# Nanobody side-chain swaps against a DUF3168 protein

The target is a DUF3168 domain-containing protein from Sphingomonadales.

Target sequence: MSDAAQTVRTALVAALQGEPVLDGVAVYGADAPAGVLPRIEVGEPASSDWSTKSWQGRELRTAIVVRVAGGQSDRLAAMRAAAEQAGETLGRDLPGWRVVSALFLRSRTVEQKGIRALVVEHRIRVMEVA

Starting nanobody: EVQLVESGGGLVQPGGSLRLSCAASGRTDSIYTMAWFRQAPGQEREFVAGIELLLGDTLYADSVRGRFTNSRDNSKNTLYLQMNSLRAEDTAVYYCAARVVFRLQIQISPGSYNYWGQGTLVTVSS

The two are predicted to dock like this:
Amino acid sequence: MSDAAQTVRTALVAALQGEPVLDGVAVYGADAPAGVLPRIEVGEPASSDWSTKSWQGRELRTAIVVRVAGGQSDRLAAMRAAAEQAGETLGRDLPGWRVVSALFLRSRTVEQKGIRALVVEHRIRVMEVA
Amino acid sequence: EVQLVESGGGLVQPGGSLRLSCAASGRTDSIYTMAWFRQAPGQEREFVAGIELLLGDTLYADSVRGRFTNSRDNSKNTLYLQMNSLRAEDTAVYYCAARVVFRLQIQISPGSYNYWGQGTLVTVSS
Repeated sequence: MSDAAQTVRTALVAALQGEPVLDGVAVYGADAPAGVLPRIEVGEPASSDWSTKSWQGRELRTAIVVRVAGGQSDRLAAMRAAAEQAGETLGRDLPGWRVVSALFLRSRTVEQKGIRALVVEHRIRVMEVA
Repeated sequence: EVQLVESGGGLVQPGGSLRLSCAASGRTDSIYTMAWFRQAPGQEREFVAGIELLLGDTLYADSVRGRFTNSRDNSKNTLYLQMNSLRAEDTAVYYCAARVVFRLQIQISPGSYNYWGQGTLVTVSS
């Protein structure tokens, strides 16, 4: 069976890559090269049990990081919406798993050394399917 | 391609204080989490304290909360561990570890960390 965390991570990358507002922005799910801006990274999800007696389920805490050069506030605002909405654009039927819910939790912005980073967190709950 | 060097270990009396440093070099822009682990003789490495470098969030083992504080300099290349109210149970080799795989939540398992320092010995005895 596919690992739920990696399956959801891959689906989030695909959802972001499909967003027209993100055209030309590199989206990484693993092995992101250093120094590329703008870029988006989808972190390795934290996973915990969300099963019932009848079904295996996983609760995933995901993070999406959007990095832009400092001073590009208009570009970041458009990218923020896509990143925050990634759970709504995420497909519900994934290989081996069904997405039961995808909840935006929060986003936070930090800026250091001329780079602005937006960190977006979701809680995604999935059930194993046959 | 990340190197970590710990310093600041030594002998200290119970109730005393000590400050450990971990200097990171190499591809430090790829580090997402830095943490301190410790290992007493005959024991597995255990998580002590960690800091997520993007947002600055911290996590402490229950045994050290309130006594130990993680911090970093403005460059984010050096991690410090301020250890106060030291106890005999704190005697161990302290290791600095770095994680270069992005996961926002601080991991407490040693296997989640990609790079390790060589360790610095802290001895707490009367």

The site is a strand surface with an adjoining loop. On the target, Ala63, Val65, Val110 and Val119 form a hydrophobic patch bordered by Glu41, Arg108 and Glu121, while the loop carries Gly43, Glu44 and Pro45. The nanobody covers it using all three CDRs.

All structures, and all verdicts on whether binding rises, falls or holds, are computed rather than measured. Numbering is sequential along each chain, and residues belong to the nanobody unless marked as the target's. Each variant is compared with the reference, the best design so far.

## Tyr32→Trp

Tyr32→Trp in CDR1 is superior to the start by the score. Tyrosine hydrogen-bonds to target Glu41, whereas tryptophan rests against it, and Phe102 gains contact with target Val42. The broader ring probably makes up for the lost bond by covering more surface. This variant becomes the reference.

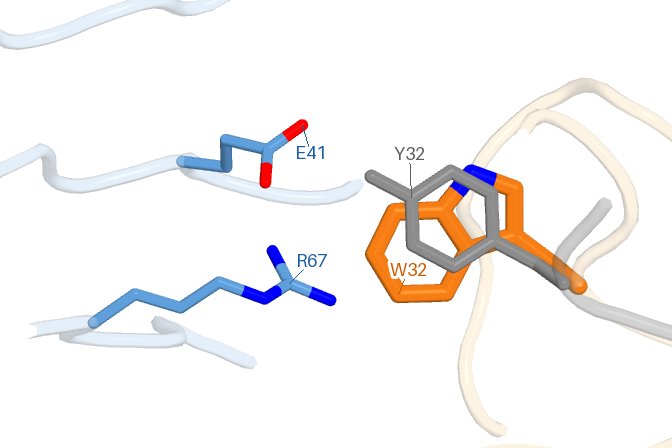
Tyr32→Trp near target Glu41 and Arg67, with the old side chain gray, the new one orange and target residues blue. Here and below, any dashes link polar atoms that lie close in one sampled model; some don't hold up in repeat predictions, and the text doesn't count them.

## Leu55→Phe

Leu55→Phe in CDR2 is far inferior by the score. Leucine lies against target Arg108 and Val119, but the variant cannot be placed reliably. The larger, rigid ring may not fit with the rest of this loop unchanged.

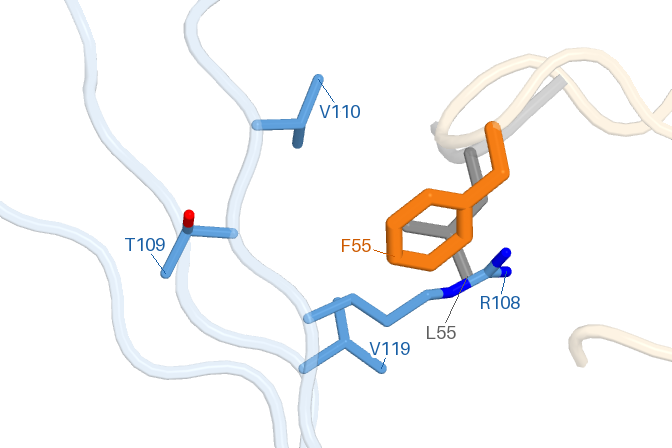
Leu55→Phe near target Arg108, Val110 and Val119.

## Leu54→Ile

By the score, Leu54→Ile in CDR2 is inferior. Leucine nestles among target Val65, Val110 and Val119, and with isoleucine the docking is uncertain. Both are hydrophobic, so branching closer to the backbone may be awkward in this arrangement.

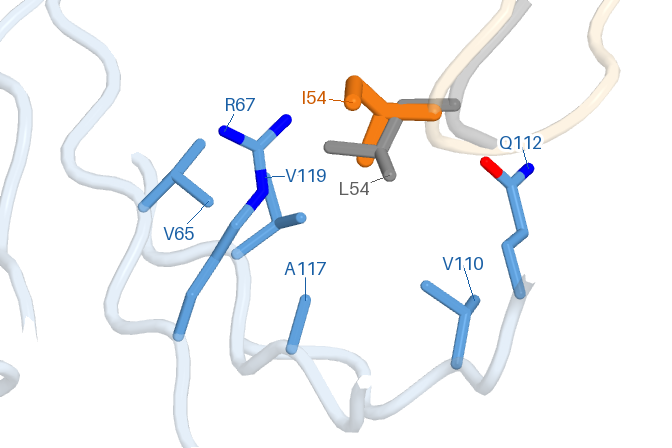
Leu54→Ile beside target Val65, Val110 and Val119.

## Trp32→Asp

Trp32→Asp proves far inferior by the score. The ring that leans on target Glu41 is gone, and no dependable pose emerges. Placing a small carboxylate beside another likely adds repulsion to the loss of packing.

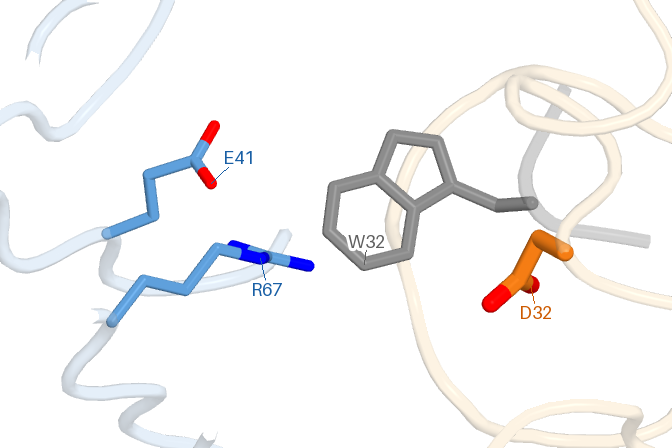
Trp32→Asp near target Glu41 and Arg67.

## Phe102→Tyr

The score rates Phe102→Tyr in CDR3 far inferior. Phenylalanine contacts target Glu41, Val42, Gly43, Ala63 and Val65, and its backbone hydrogen-bonds to that of target Glu44. The tyrosine variant has no trustworthy placement, suggesting that this largely nonpolar spot lacks room or a partner for a hydroxyl.

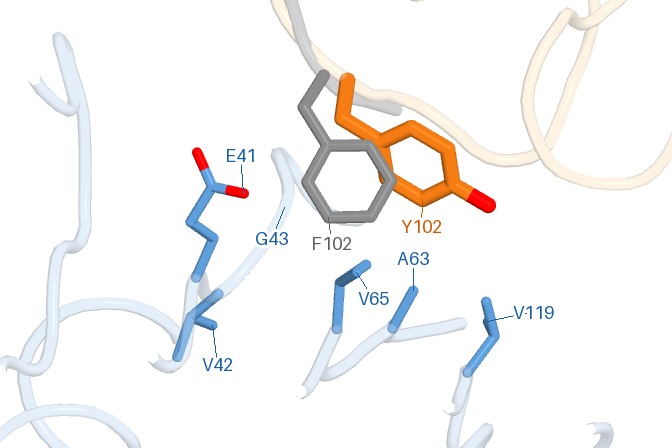
Phe102→Tyr among target Glu41, Val42, Gly43, Ala63 and Val65.

## Arg27→Thr

Arg27→Thr in CDR1 leaves the score about level. Arginine only grazes target Ala34, and threonine makes no lasting contact, as might be expected at the fringe. Asp29 gains a salt bridge to target Lys113 while Phe102 loses contact with target Glu41. The swap is not kept.

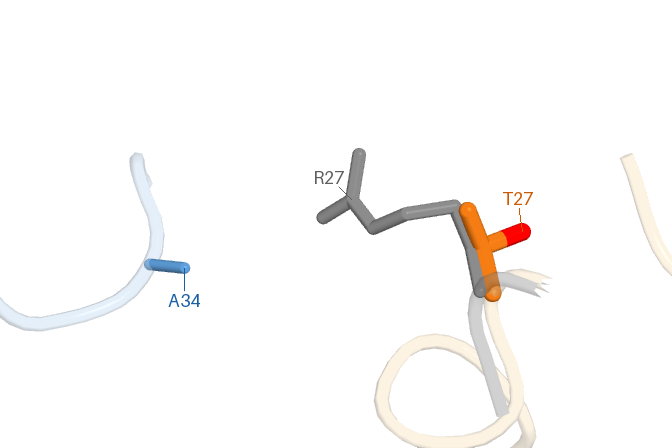
Arg27→Thr near target Ala34.

## Asp57→Gln

Asp57→Gln in CDR2 comes out inferior by the score. The salt bridge to target Arg108 dwindles to a glancing contact. Leu54 also loses target Val110, and Leu55 loses target Arg108, so the charge pair may help seat the whole loop.

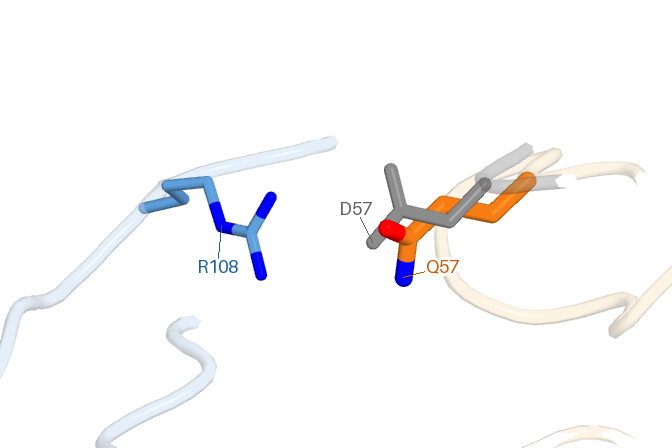
Asp57→Gln beside target Arg108.

## Leu54→Ile and Leu55→Phe

Together, Leu54→Ile and Leu55→Phe are superior by the score, and the pose shifts. Ile54 keeps target Val119, gives up target Val65 and Val110, and makes a backbone hydrogen bond to target Arg108. Phe55 spreads over target Arg106, Ser107, Arg108 and Val119.

Asp57 switches its salt bridge from target Arg108 to Arg106, Trp32 moves from target Glu41 to Val65, and Asp29 meets target Gln112. Each swap is unfavorable alone, so the gain belongs to the pair, which apparently fits a different seating of the nanobody. Both enter the reference.

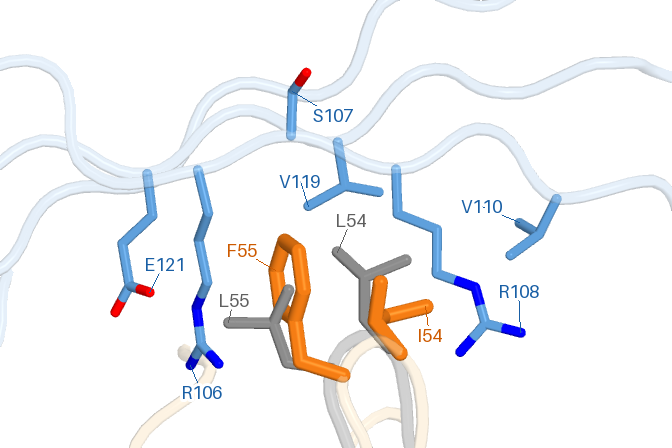
Leu54→Ile and Leu55→Phe near target Arg106, Ser107, Arg108 and Val119, with the old binder laid onto the new pose.

## Gln105→Arg

With Gln105→Arg in CDR3, the variant is far inferior by the score. Glutamine touches target Ala46 and hydrogen-bonds to target Glu121, while arginine leaves the pose unresolved. It could in principle pair with that glutamate, but may be too long or be repelled by nearby target Arg61.

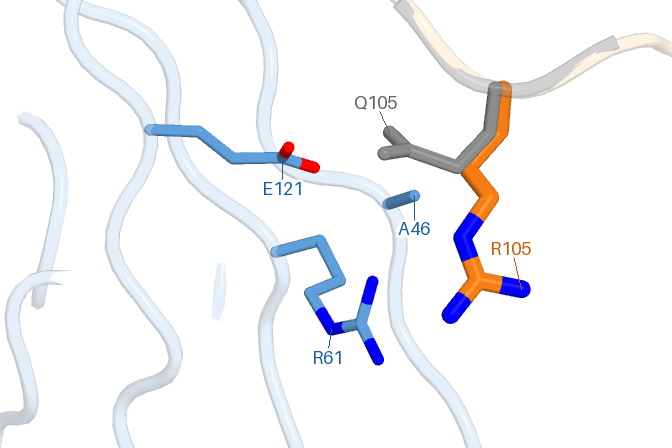
Gln105→Arg near target Ala46, Arg61 and Glu121.

## Gln105→Ser and Ile108→Pro

Combining Gln105→Ser and Ile108→Pro in CDR3 is far inferior by the score. Serine loses the bond to target Glu121 and only brushes target Ala46. Arg103 also loses target Ala46 and its bond to the backbone of target Glu44.

Neither isoleucine nor proline at 108 contacts the target consistently. Serine may be too short, or proline may distort the loop, and this variant cannot separate the two.

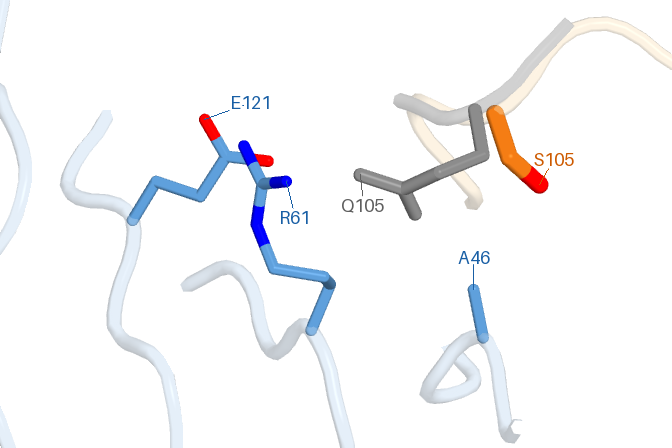
Gln105→Ser near target Ala46, Arg61 and Glu121.

## Phe102→Leu

Phe102→Leu is superior by the score. Leucine retains target Glu41, Gly43, Ala63 and Val65 and the backbone bond to target Glu44, but drops target Val42 and Ile64. Gln105 gains target Arg61, and Leu104 loses target Val119. The contacts don't plainly explain the gain, though a smaller hydrophobe may settle more comfortably. Leu102 joins the reference.

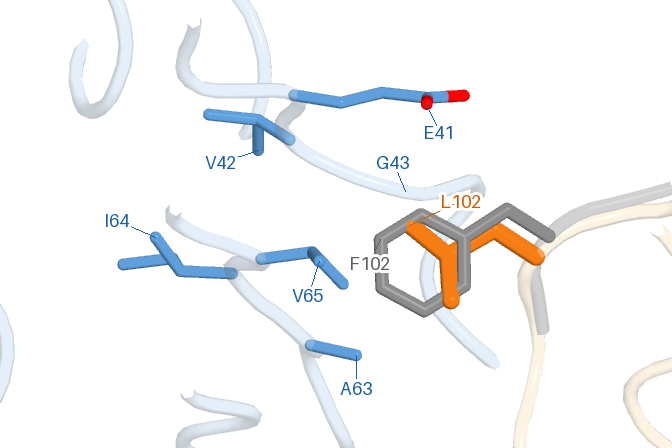
Phe102→Leu among target Glu41, Val42, Gly43, Ala63, Ile64 and Val65.

## Gly26→Glu and Arg103→Tyr

Gly26→Glu in CDR1 with Arg103→Tyr in CDR3 is inferior by the score. Position 26 trades a backbone hydrogen bond to target Lys113 for a salt bridge, and Asp29 gains a backbone bond with target Gln112. Tyr103 lies along target Glu44, Pro45 and Ala46, without arginine's salt bridge to Glu44 or its bond to the Pro45 backbone.

Arg99 and Val101 both lose target Glu44, and Leu104 loses target Glu121. A looser CDR3 may outweigh the new charge pair, but neither swap is isolated.

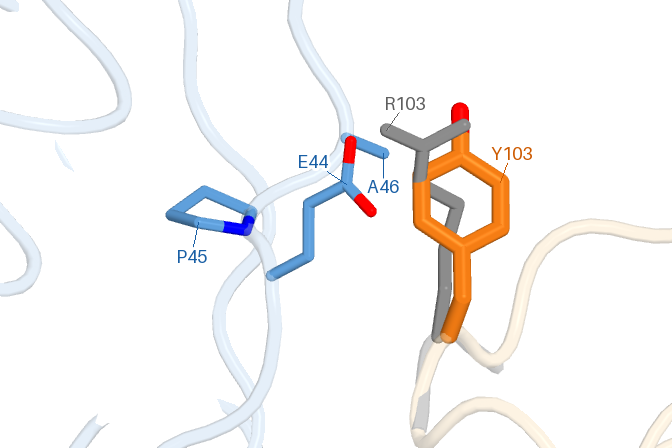
Arg103→Tyr beside target Glu44, Pro45 and Ala46.

## Arg103→Gly

Arg103→Gly is roughly equivalent by the score. Glycine keeps none of arginine's contacts, and Arg99 and Val101 again lose target Glu44. Leu104 regains target Val119 as Phe55 loses it. The contacts don't explain this tolerance, but it suggests the salt bridges to target Glu44 are dispensable. The reference keeps arginine.

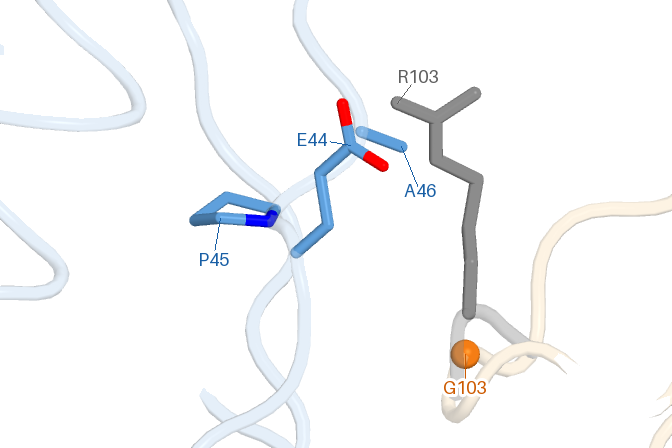
Arg103→Gly beside target Glu44, Pro45 and Ala46.

## Asp57→Val and Arg103→Tyr

The score finds Asp57→Val plus Arg103→Tyr far inferior. Valine only skims target Arg106, where aspartate forms a salt bridge. Tyr103 again lies along target Glu44, Pro45 and Ala46, Arg99 and Val101 lose target Glu44, and Gln105 loses target Arg61. Losing the charge at 57 plausibly hurts, as with glutamine, although tyrosine may contribute too.

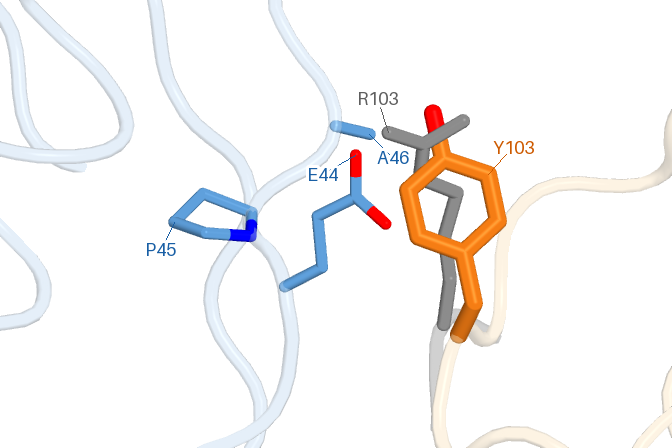
Arg103→Tyr, from the variant with Asp57→Val, near target Glu44, Pro45 and Ala46.

## Asp57→Asn and Leu102→Asp

Paired, Asp57→Asn and Leu102→Asp are far inferior by the score, and the complex cannot be modelled with confidence. Asparagine removes the charge facing target Arg106, while aspartate puts a charge where leucine covers target Ala63 and Val65, close to target Glu41. Either could be responsible.

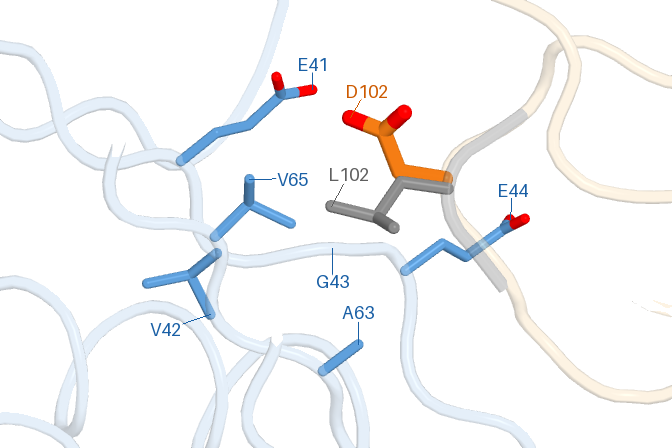
Leu102→Asp near target Glu41, Glu44, Ala63 and Val65, with the variant laid onto the earlier design's pose.

## Leu102→Ile and Arg103→Lys

Leu102→Ile with Arg103→Lys is about even by the score. Isoleucine preserves leucine's contacts except target Ala63. Lysine keeps target Ala46 and the salt bridge to target Glu44, but loses the bond to the backbone of target Pro45, and Arg99 loses its salt bridge. Conserving hydrophobicity and charge seems sufficient here, but neither swap is kept.

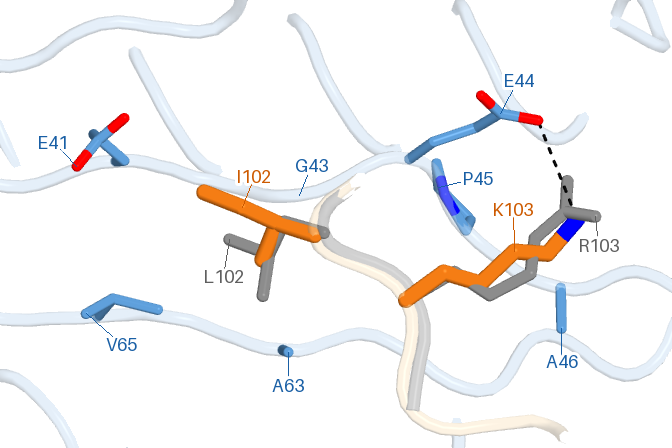
Leu102→Ile and Arg103→Lys near target Glu41, Glu44, Pro45, Ala46 and Val65.

## What this target wants

The best design carries Tyr32→Trp, Leu54→Ile, Leu55→Phe and Phe102→Leu. It is far superior to the start by the score, and its interface is predicted with confidence.

Final nanobody: EVQLVESGGGLVQPGGSLRLSCAASGRTDSIWTMAWFRQAPGQEREFVAGIELIFGDTLYADSVRGRFTNSRDNSKNTLYLQMNSLRAEDTAVYYCAARVVLRLQIQISPGSYNYWGQGTLVTVSS

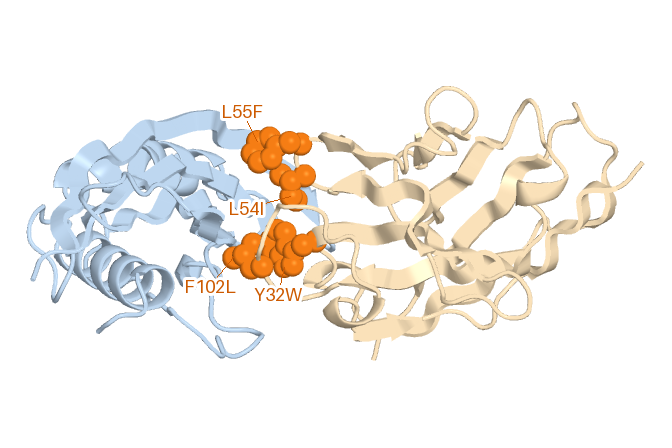
The whole final complex, with the target pale blue, the binder pale orange and side chains that differ from the start as orange spheres.

The predictions favor hydrophobic coverage of the target's strands. That means a large aromatic at 32 against target Val65, and a nonpolar residue at 102 beside target Gly43, Ala63 and Val65, with leucine preferred. In CDR2, they favor Ile54 and Phe55 as a pair, over the target's Arg106–Arg108 stretch and Val119.

Around that core, they favor aspartate at 57 facing a target arginine, and glutamine at 105 reaching target Glu121. Positions 27 and 103 look more forgiving, although both variants containing Tyr103 fall behind.

The predictions argue against aspartate at 32, tyrosine at 102, arginine at 105, removing the charge at 57, and making either swap at 54 or 55 without its partner. Aspartate at 102, serine at 105 and proline at 108 are also suspect, though each is seen only alongside another swap.